Nanobody mutations against a DUF2249 domain-containing protein

The target was a DUF2249 domain-containing protein, with this sequence: MSHNCSHPVISEGVYPFDARGVAKRFRHAAIFGALDALHPGETMRFCNDHDPLPLLSQINGHFGASVRIEYVQRNPGEIVIDFKVLT

The starting nanobody, numbered sequentially along its chain, was: QVQLVESGGGLVQAGGSLRLSCAASGRSLRDYITGWFRQAPGKEREFVAAIDGSRGSTYYADSVKGRFTISRDNAKNTVYLQMNSLKPEDTAVYYCAAITQYSITLSERDFDYWGQGTQVTVSS

Co-folded model of the target and the binder:
């Protein structure tokens, strides 16, 4: 199973979200709206070209323990993070 | 919409300390992520440190962790960069920059507001 957003694999309950294609104006709202739409057990596989440290702080502050954050890939220019909805 | 003015730069010996200030007008910095970039001669501008004005989260480049501390004073609408244990490689023009607190990265290109820069020179 590929964990790379350039080669997405549709797994049960894992949904890719590629921020590189979303205008800066909308990124925060789109990411949070998509996370709110997921049910427990589902995962957003987030992709970006830069390490999104402010986003991780924002997600932790808003969702707390209900969303688990795990880096899948952390290469320069190619960041992949799973946001798993727990509750 | 927000204006940023840096101060506190100067000449200092290696091992010394300086405190940079970034005073803002027009908007409260509590609604911004505010931080510092620096550019040495012949090099690209690089991220140094930033602070989220509302949450207080801080971010540091690896090259400055443990030596530099970013802080804010929301009452004075000012962000500070305390630079300790300065090295010659810290010599650069330091720029204050700000972006809305909803930005998801600290990429230079995402920062909307910039100060004029203040020179820091660290002599050996």
């Amino acid at each position: 199973m590929s964990h790379n957003c350039s080669h997405p694999v549709i797994s049960e309950g894992v949904y890719p979200f590629d921020a590189r294609g979303v205008a800066k104006r909308f990124r925060h709202a789109a990411i949070f709206g998509a996370l709110d739409a997921l049910h427990p057990g589902e995962t957003m596989r987030f992709c970006n070209d830069h390490d999104p440290l402010p986003l991780l702080s924002q997600i932790n502050g808003h969702f707390g323990a209900s969303v688990r954050i795990e880096y899948v890939q952390r290469n320069p220019g190619e960041i992949v993070i799973d946001f798993k909805v727990l509750t | 919409q927000v204006q940023l003015v840096e101060s506190g730069g100067g000449l200092v010996q290696a091992g010394g300390s300086l405190r940079l200030s970034c005073a803002a007008s027009g908007r409260s910095l509590r609604d911004y992520i505010t931080g510092w970039f620096r550019q040495a001669p012949g090099k690209e501008r690089e991220f140094v440190a930033a602070i989220d004005g509302s949450r207080g989260s801080t971010y540091y480049a690896d090259s400055v962790k443990g030596r530099f501390t970013i802080s804010r004073d929301n009452a004075k609408n000012t962000v500070y960069l305390q630079m300790n244990s300065l090295k010659p490689e810290d010599t650069a023009v330091y720029y204050c920059a700000a972006i809305t607190q909803y930005s998801i990265t600290l990429s230079e290109r995402d920062f909307d507001y910039w100060g004029q820069g203040t020179q820091v020179t660290v002599s050996s």

All structures and outcomes here are computed predictions, not laboratory measurements.

The first mutant combined Tyr102→Phe and Leu106→Glu in the binder's CDR3 loop, and it ranked far lower than the starting design, the initial baseline. Tyr102 had rested against target His28, and Leu106 against target Pro54, but the mutant could not be placed reliably. Phe only removes a hydroxyl, whereas Glu brings a charge to a nonpolar proline ring, making it the likelier culprit.

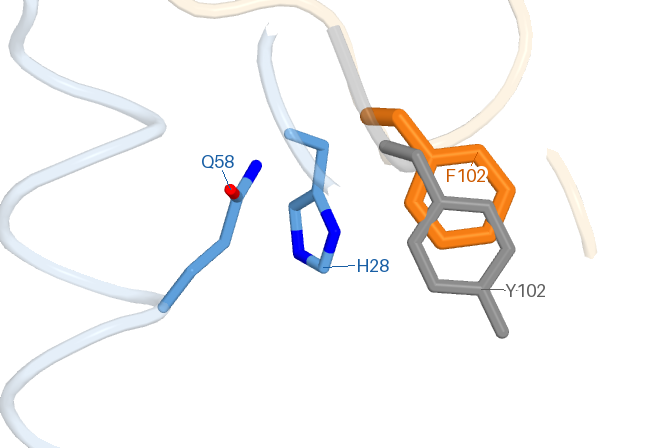
Tyr102→Phe is laid onto the earlier pose near target His28 and Gln58, with the old side chain gray, the new one orange and target residues blue. Each close-up shows one of several predicted models, with close polar atoms joined by dashes; a bond that most other predictions lack is treated as absent in the text.

Ser103→Leu with Asp110→Tyr, also in CDR3, was expected to hurt badly. Ser103 had made a backbone hydrogen bond to target Gln58, while Asp110 had lain against target Lys24 and shared a backbone hydrogen bond with it. No dependable binding mode emerged. Added bulk or the loss of an acid beside lysine could have been responsible.

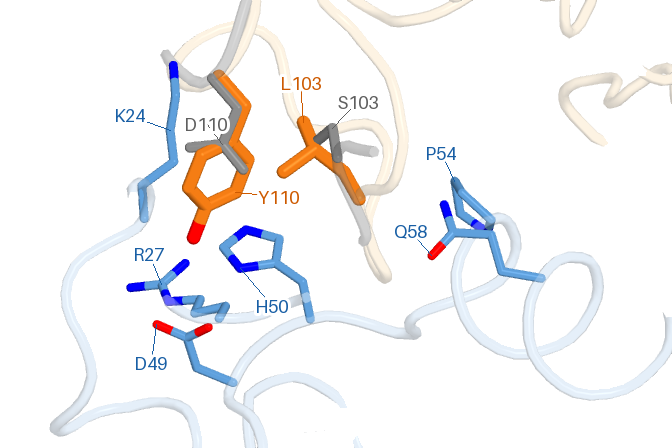
Ser103→Leu and Asp110→Tyr are laid onto the earlier pose near target Lys24, Arg27, Pro54 and Gln58.

Tyr59→Pro in CDR2, together with Ile104→Leu in CDR3, ranked far lower and left the pose uncertain. Tyr59 had covered target Leu53 and Pro54. Ile104 had nestled among target Arg27, Ile31 and Leu55, hydrogen bonding to Leu55 backbone to backbone. Proline removes the aromatic face and constrains the chain, and leucine branches differently from isoleucine, so either could have spoiled the fit.

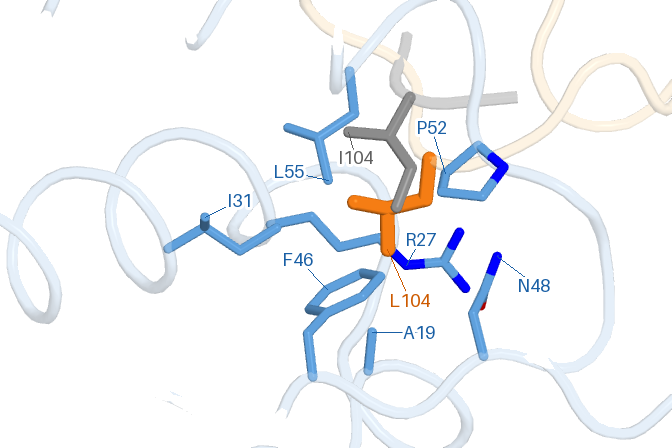
Ile104→Leu is shown with target Arg27, Ile31, Leu55 and their neighbors.

The mutant with Tyr102→Thr and Ser103→Thr ranked higher and became the baseline. Thr102 still touched target His28, so that contact did not require an aromatic ring. Thr103 kept the backbone hydrogen bond to target Gln58 and also reached target Pro54. Its extra methyl group plausibly filled a small space, though the gain belonged to the pair.

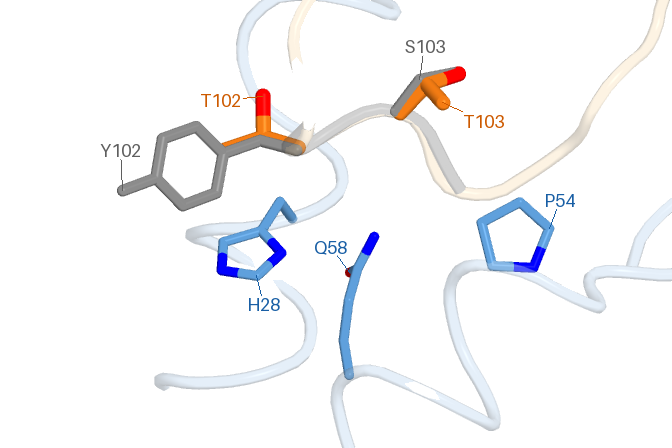
Tyr102→Thr and Ser103→Thr are shown with target His28, Pro54 and Gln58.

Asp110→Glu and Asp112→Asn, near the end of CDR3, together ranked lower. In the baseline, Asp110 formed a salt bridge with target Arg27, and Asp112 one with target Lys24. The longer Glu110 paired with Lys24 instead and lost the backbone hydrogen bond, while neutral Asn112 held no lasting contact. This basic patch apparently suited the two aspartates better.

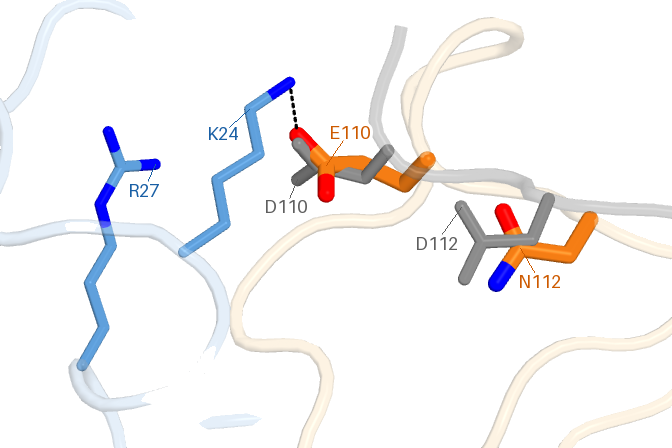
Asp110→Glu and Asp112→Asn are shown with target Lys24 and Arg27.

A large drop in rank followed Thr105→Glu with Ser107→Phe. Both original CDR3 residues had sat against target His50, and Thr105 also against target Pro52. The mutant had no trustworthy placement. Glu may have been repelled by the nearby target Asp51, or Phe may have been too large.

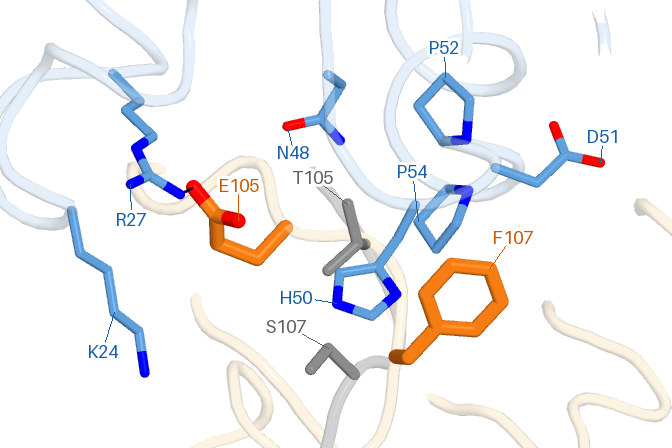
Thr105→Glu and Ser107→Phe are shown with target His50, Asp51, Pro52 and their neighbors.

Ile104→Leu with Leu106→Phe also ranked far lower, again without a credible pose. Both mutations preserved nonpolar character, at the target's Arg27, Ile31 and Leu55 pocket and at its Pro54, respectively. The result suggested that shape mattered as well as hydrophobicity.

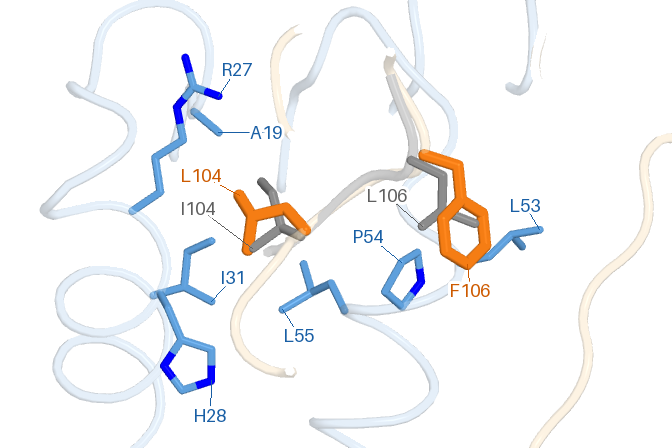
Ile104→Leu and Leu106→Phe are shown with target Arg27, Ile31, Pro54 and Leu55.

Pairing Ile104→Leu with Thr105→Ser was predicted to hurt greatly. Here Leu104 retained isoleucine's partners and backbone hydrogen bond. Ser105, lacking threonine's methyl group, only grazed the target around His50 and Pro52, and binder Asp110 no longer leaned on target Lys24. The visible damage lay outside the pocket, though leucine may have contributed.

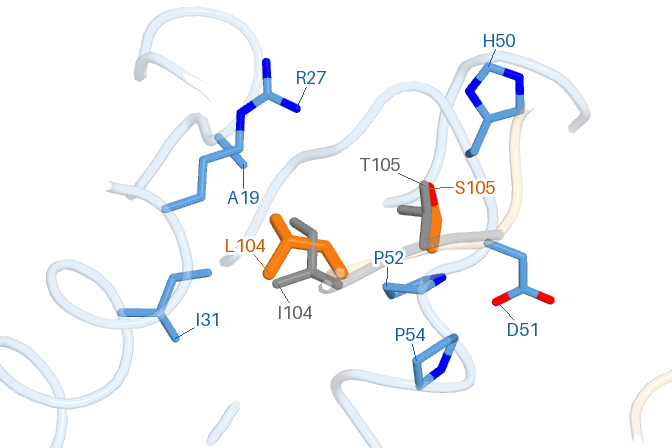
Ile104→Leu and Thr105→Ser are shown with target Arg27, Ile31, His50 and Pro52.

Thr103→Leu plus Asp112→Tyr ranked far below the baseline, and no convincing complex was predicted. Tyrosine could not replace the salt bridge to target Lys24, and leucine may have crowded threonine's place beside target Pro54 and Gln58. Both mutants carrying Leu103 had also given up an aspartate, so the causes remained entangled.

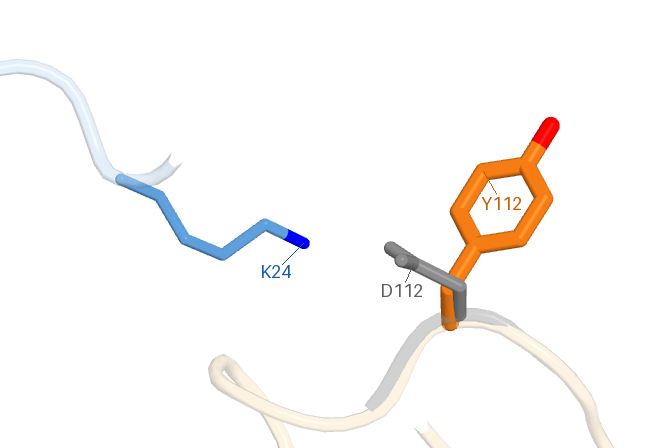
Asp112→Tyr is laid onto the earlier pose beside target Lys24.

With Thr105→Ser and Ser107→Glu, the design ranked lower. Glu107 maintained the contact with target His50, but Ser105 lost it and merely brushed target Asp51, Pro52 and Pro54. Binder Asp110 again stopped resting against target Lys24. The recurrence suggested that threonine's methyl group helped seat the loop.

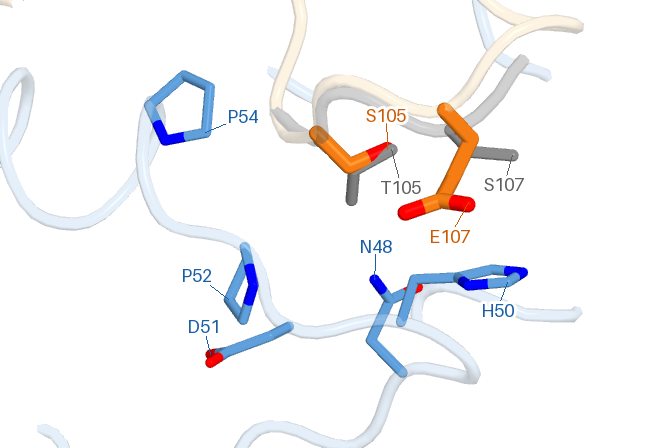
Thr105→Ser and Ser107→Glu are shown with target His50, Asp51, Pro52 and Pro54.

In CDR2, Ser57→Ile with Tyr59→Trp was expected to help, and both mutations entered the baseline. Binder position 57 only skimmed target Ser57, before and after. Trp59 covered target Leu53 and Pro54 as tyrosine had, and binder Arg55 gained a hydrogen bond to target Ser57. The broader ring may have suited that nonpolar patch, but neither mutation was tested alone.

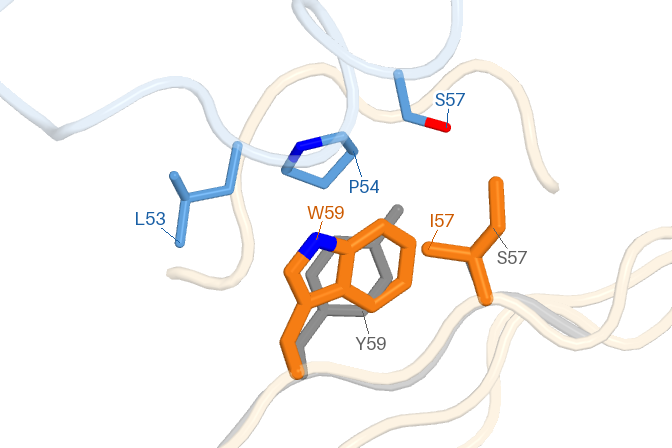
Ser57→Ile and Tyr59→Trp are shown with target Leu53, Pro54 and Ser57.

Ile104→Trp and Arg109→His sent the mutant far down the ranking. Trp104 kept the old contacts and extended to target Phe17, Ala19 and Phe46, while His109 gave up arginine's salt bridge with target Asp49. More contacts thus did not ensure a better design. The large ring may have strained the pocket, or the lost charge pair may have outweighed any gain.

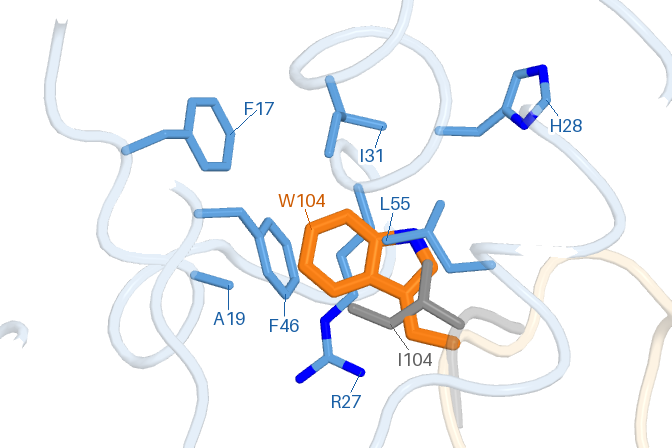
Ile104→Trp is shown with target Phe17, Ala19, Arg27, Ile31, Phe46 and Leu55.

Leu106→Tyr with Ser107→Thr ranked much lower. The new residues still met target Pro54 and His50, respectively, but contacts shifted elsewhere. Binder Trp59 gained contact and a hydrogen bond with target Ser57, while binder Arg55 lost its bond to that serine. Binder Ile33 left target Pro54, and binder Gln101 lost its backbone hydrogen bond to target Gln58. The added bulk may have tilted the nanobody.

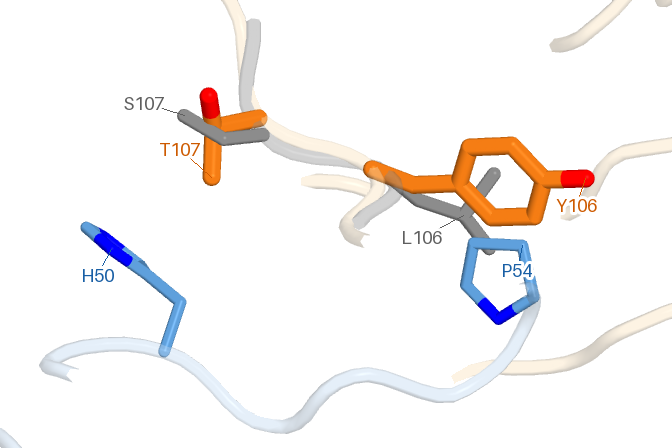
Leu106→Tyr and Ser107→Thr are shown with target His50 and Pro54.

Ile104→Asp combined with Asp112→Glu was expected to hurt severely, and the pose could not be established. Glu112 preserved the charge that had paired with target Lys24, though on a longer side chain. Asp104 was the more suspect, since burying a carboxylate beside target Ile31 and Leu55 would mean stripping away its water.

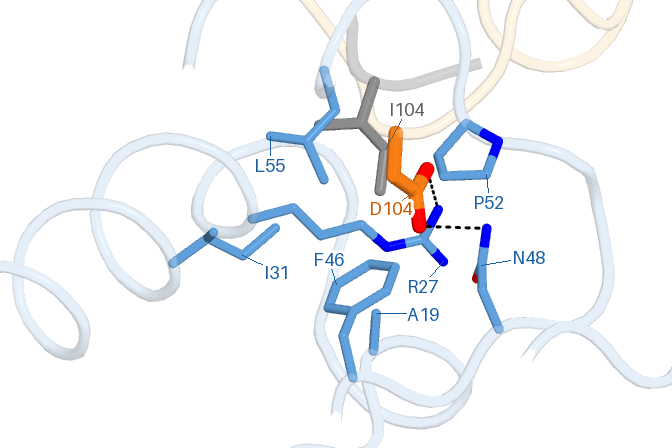
Ile104→Asp is shown with target Arg27, Ile31, Phe46 and Leu55.

Arg55→Lys in CDR2 and Ser107→Ala in CDR3 ranked higher, and both were carried into the baseline. Lys55 dropped arginine's hydrogen bonds to target Ser57 and found no regular partner. Ala107 stayed against target His50, and binder Arg109 gained a hydrogen bond to that histidine. Removing the serine hydroxyl may have made room for this bond, but the contacts only partly explained the improvement.

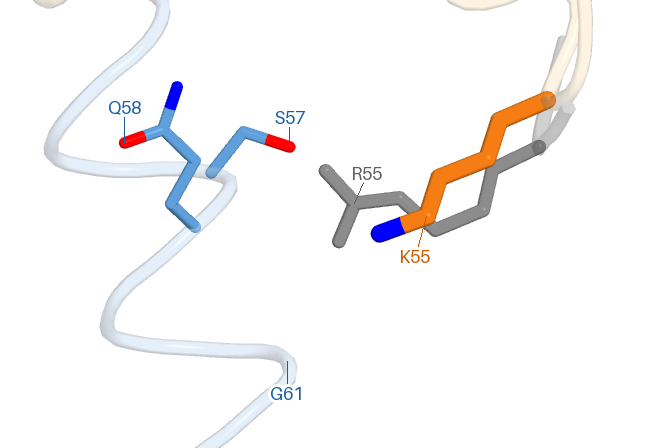
Arg55→Lys is shown with target Ser57, Gln58 and Gly61.

The mutant carrying Asp52→Gly in CDR2 and Thr105→Ser ranked far lower. Binder position 52 had no persistent target contact in either form, although glycine could have loosened its loop. Ser105 traded threonine's fit against target His50 and Pro52 for glancing contacts. All three mutants with this serine had now shown weaker packing and a lower rank.

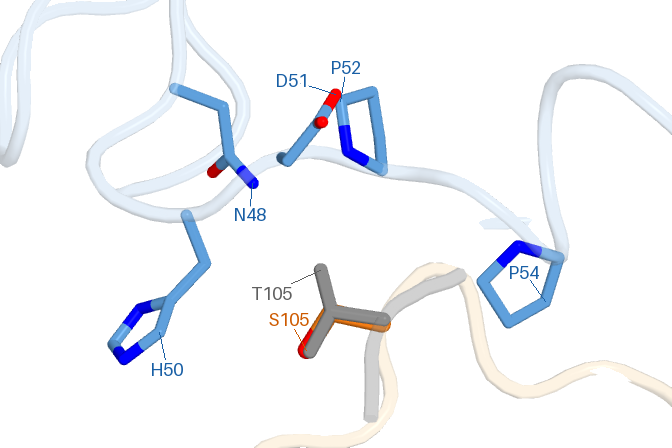
Thr105→Ser is shown with target His50, Asp51, Pro52 and Pro54.

Ile104→Leu with Leu106→Ala fell far below the baseline and yielded no reliable pose. Alanine probably left target Pro54 poorly covered, while leucine altered the shape offered to the pocket at target Ile31. Every mutant containing Leu104 had ranked far lower, though always alongside another mutation.

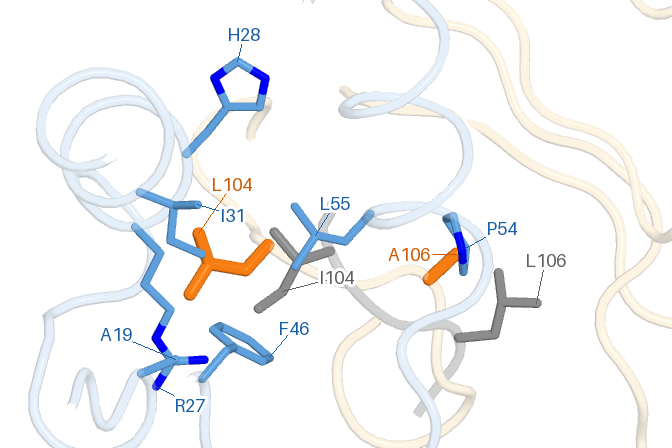
Ile104→Leu and Leu106→Ala are shown with target Arg27, Ile31, Pro54 and Leu55.

Ile57→Phe together with Ile104→Asn was predicted to hurt substantially. Binder Phe57 made fuller contact with target Ser57. Asn104 retained its contact and backbone hydrogen bond with target Leu55, but lost target Arg27 and Ile31. A polar amide probably filled this largely nonpolar pocket poorly, even with the backbone still paired.

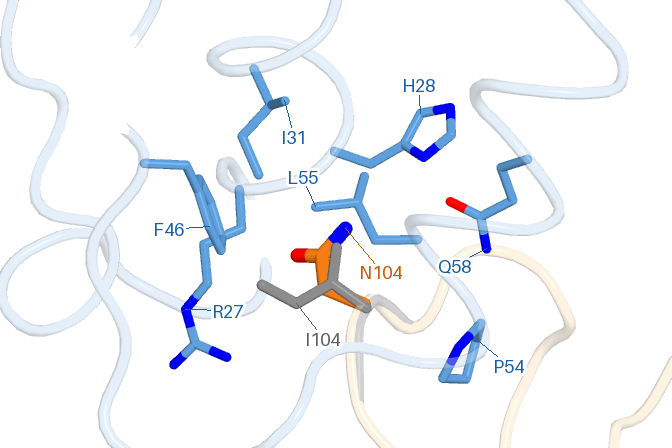
Ile104→Asn is shown with target Arg27, Ile31, Leu55 and their neighbors.

The best design overall carried Arg55→Lys, Ser57→Ile, Tyr59→Trp, Tyr102→Thr, Ser103→Thr and Ser107→Ala. It ranked far higher than the start, and its interface was predicted with confidence.

Its sequence was: QVQLVESGGGLVQAGGSLRLSCAASGRSLRDYITGWFRQAPGKEREFVAAIDGSKGITWYADSVKGRFTISRDNAKNTVYLQMNSLKPEDTAVYYCAAITQTTITLAERDFDYWGQGTQVTVSS

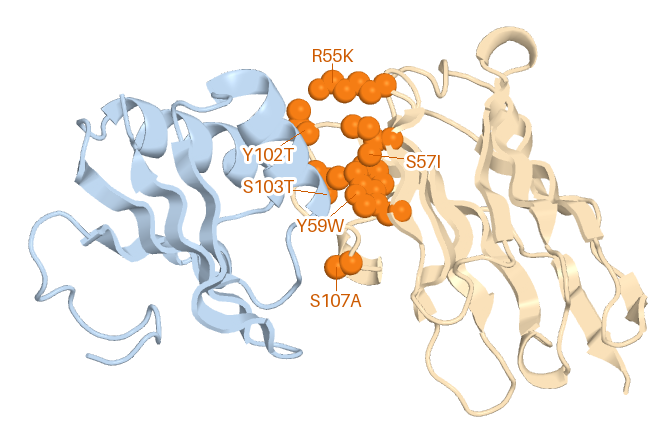
The final complex is shown with the target pale blue, the binder pale orange and the side chains that differ from the start as orange spheres.

The predictions favored an interface carried mainly by CDR3, with binder Ile104 set among target Arg27, Ile31 and Leu55 and paired with the Leu55 backbone. On either side, they favored binder Thr105 against target His50 and Pro52, and binder Leu106 against target Pro54, which binder Ile33 and Thr103 also touched. Compact side chains suited binder positions 102, 103 and 107, and binder Gln101 and Thr103 held backbone hydrogen bonds to target Gln58. In CDR2, a large aromatic at position 59 suited target Leu53.

The favored charges were complementary: binder Asp110 and Asp112 for target Arg27 and Lys24, and binder Arg109 for target Asp49. The predictions argued against replacing Ile104 or Leu106, even with other nonpolar residues, against trimming Thr105 to serine, against leucine at 103, and against removing those charge pairs. Because every mutant carried two mutations, each of these preferences remained an inference.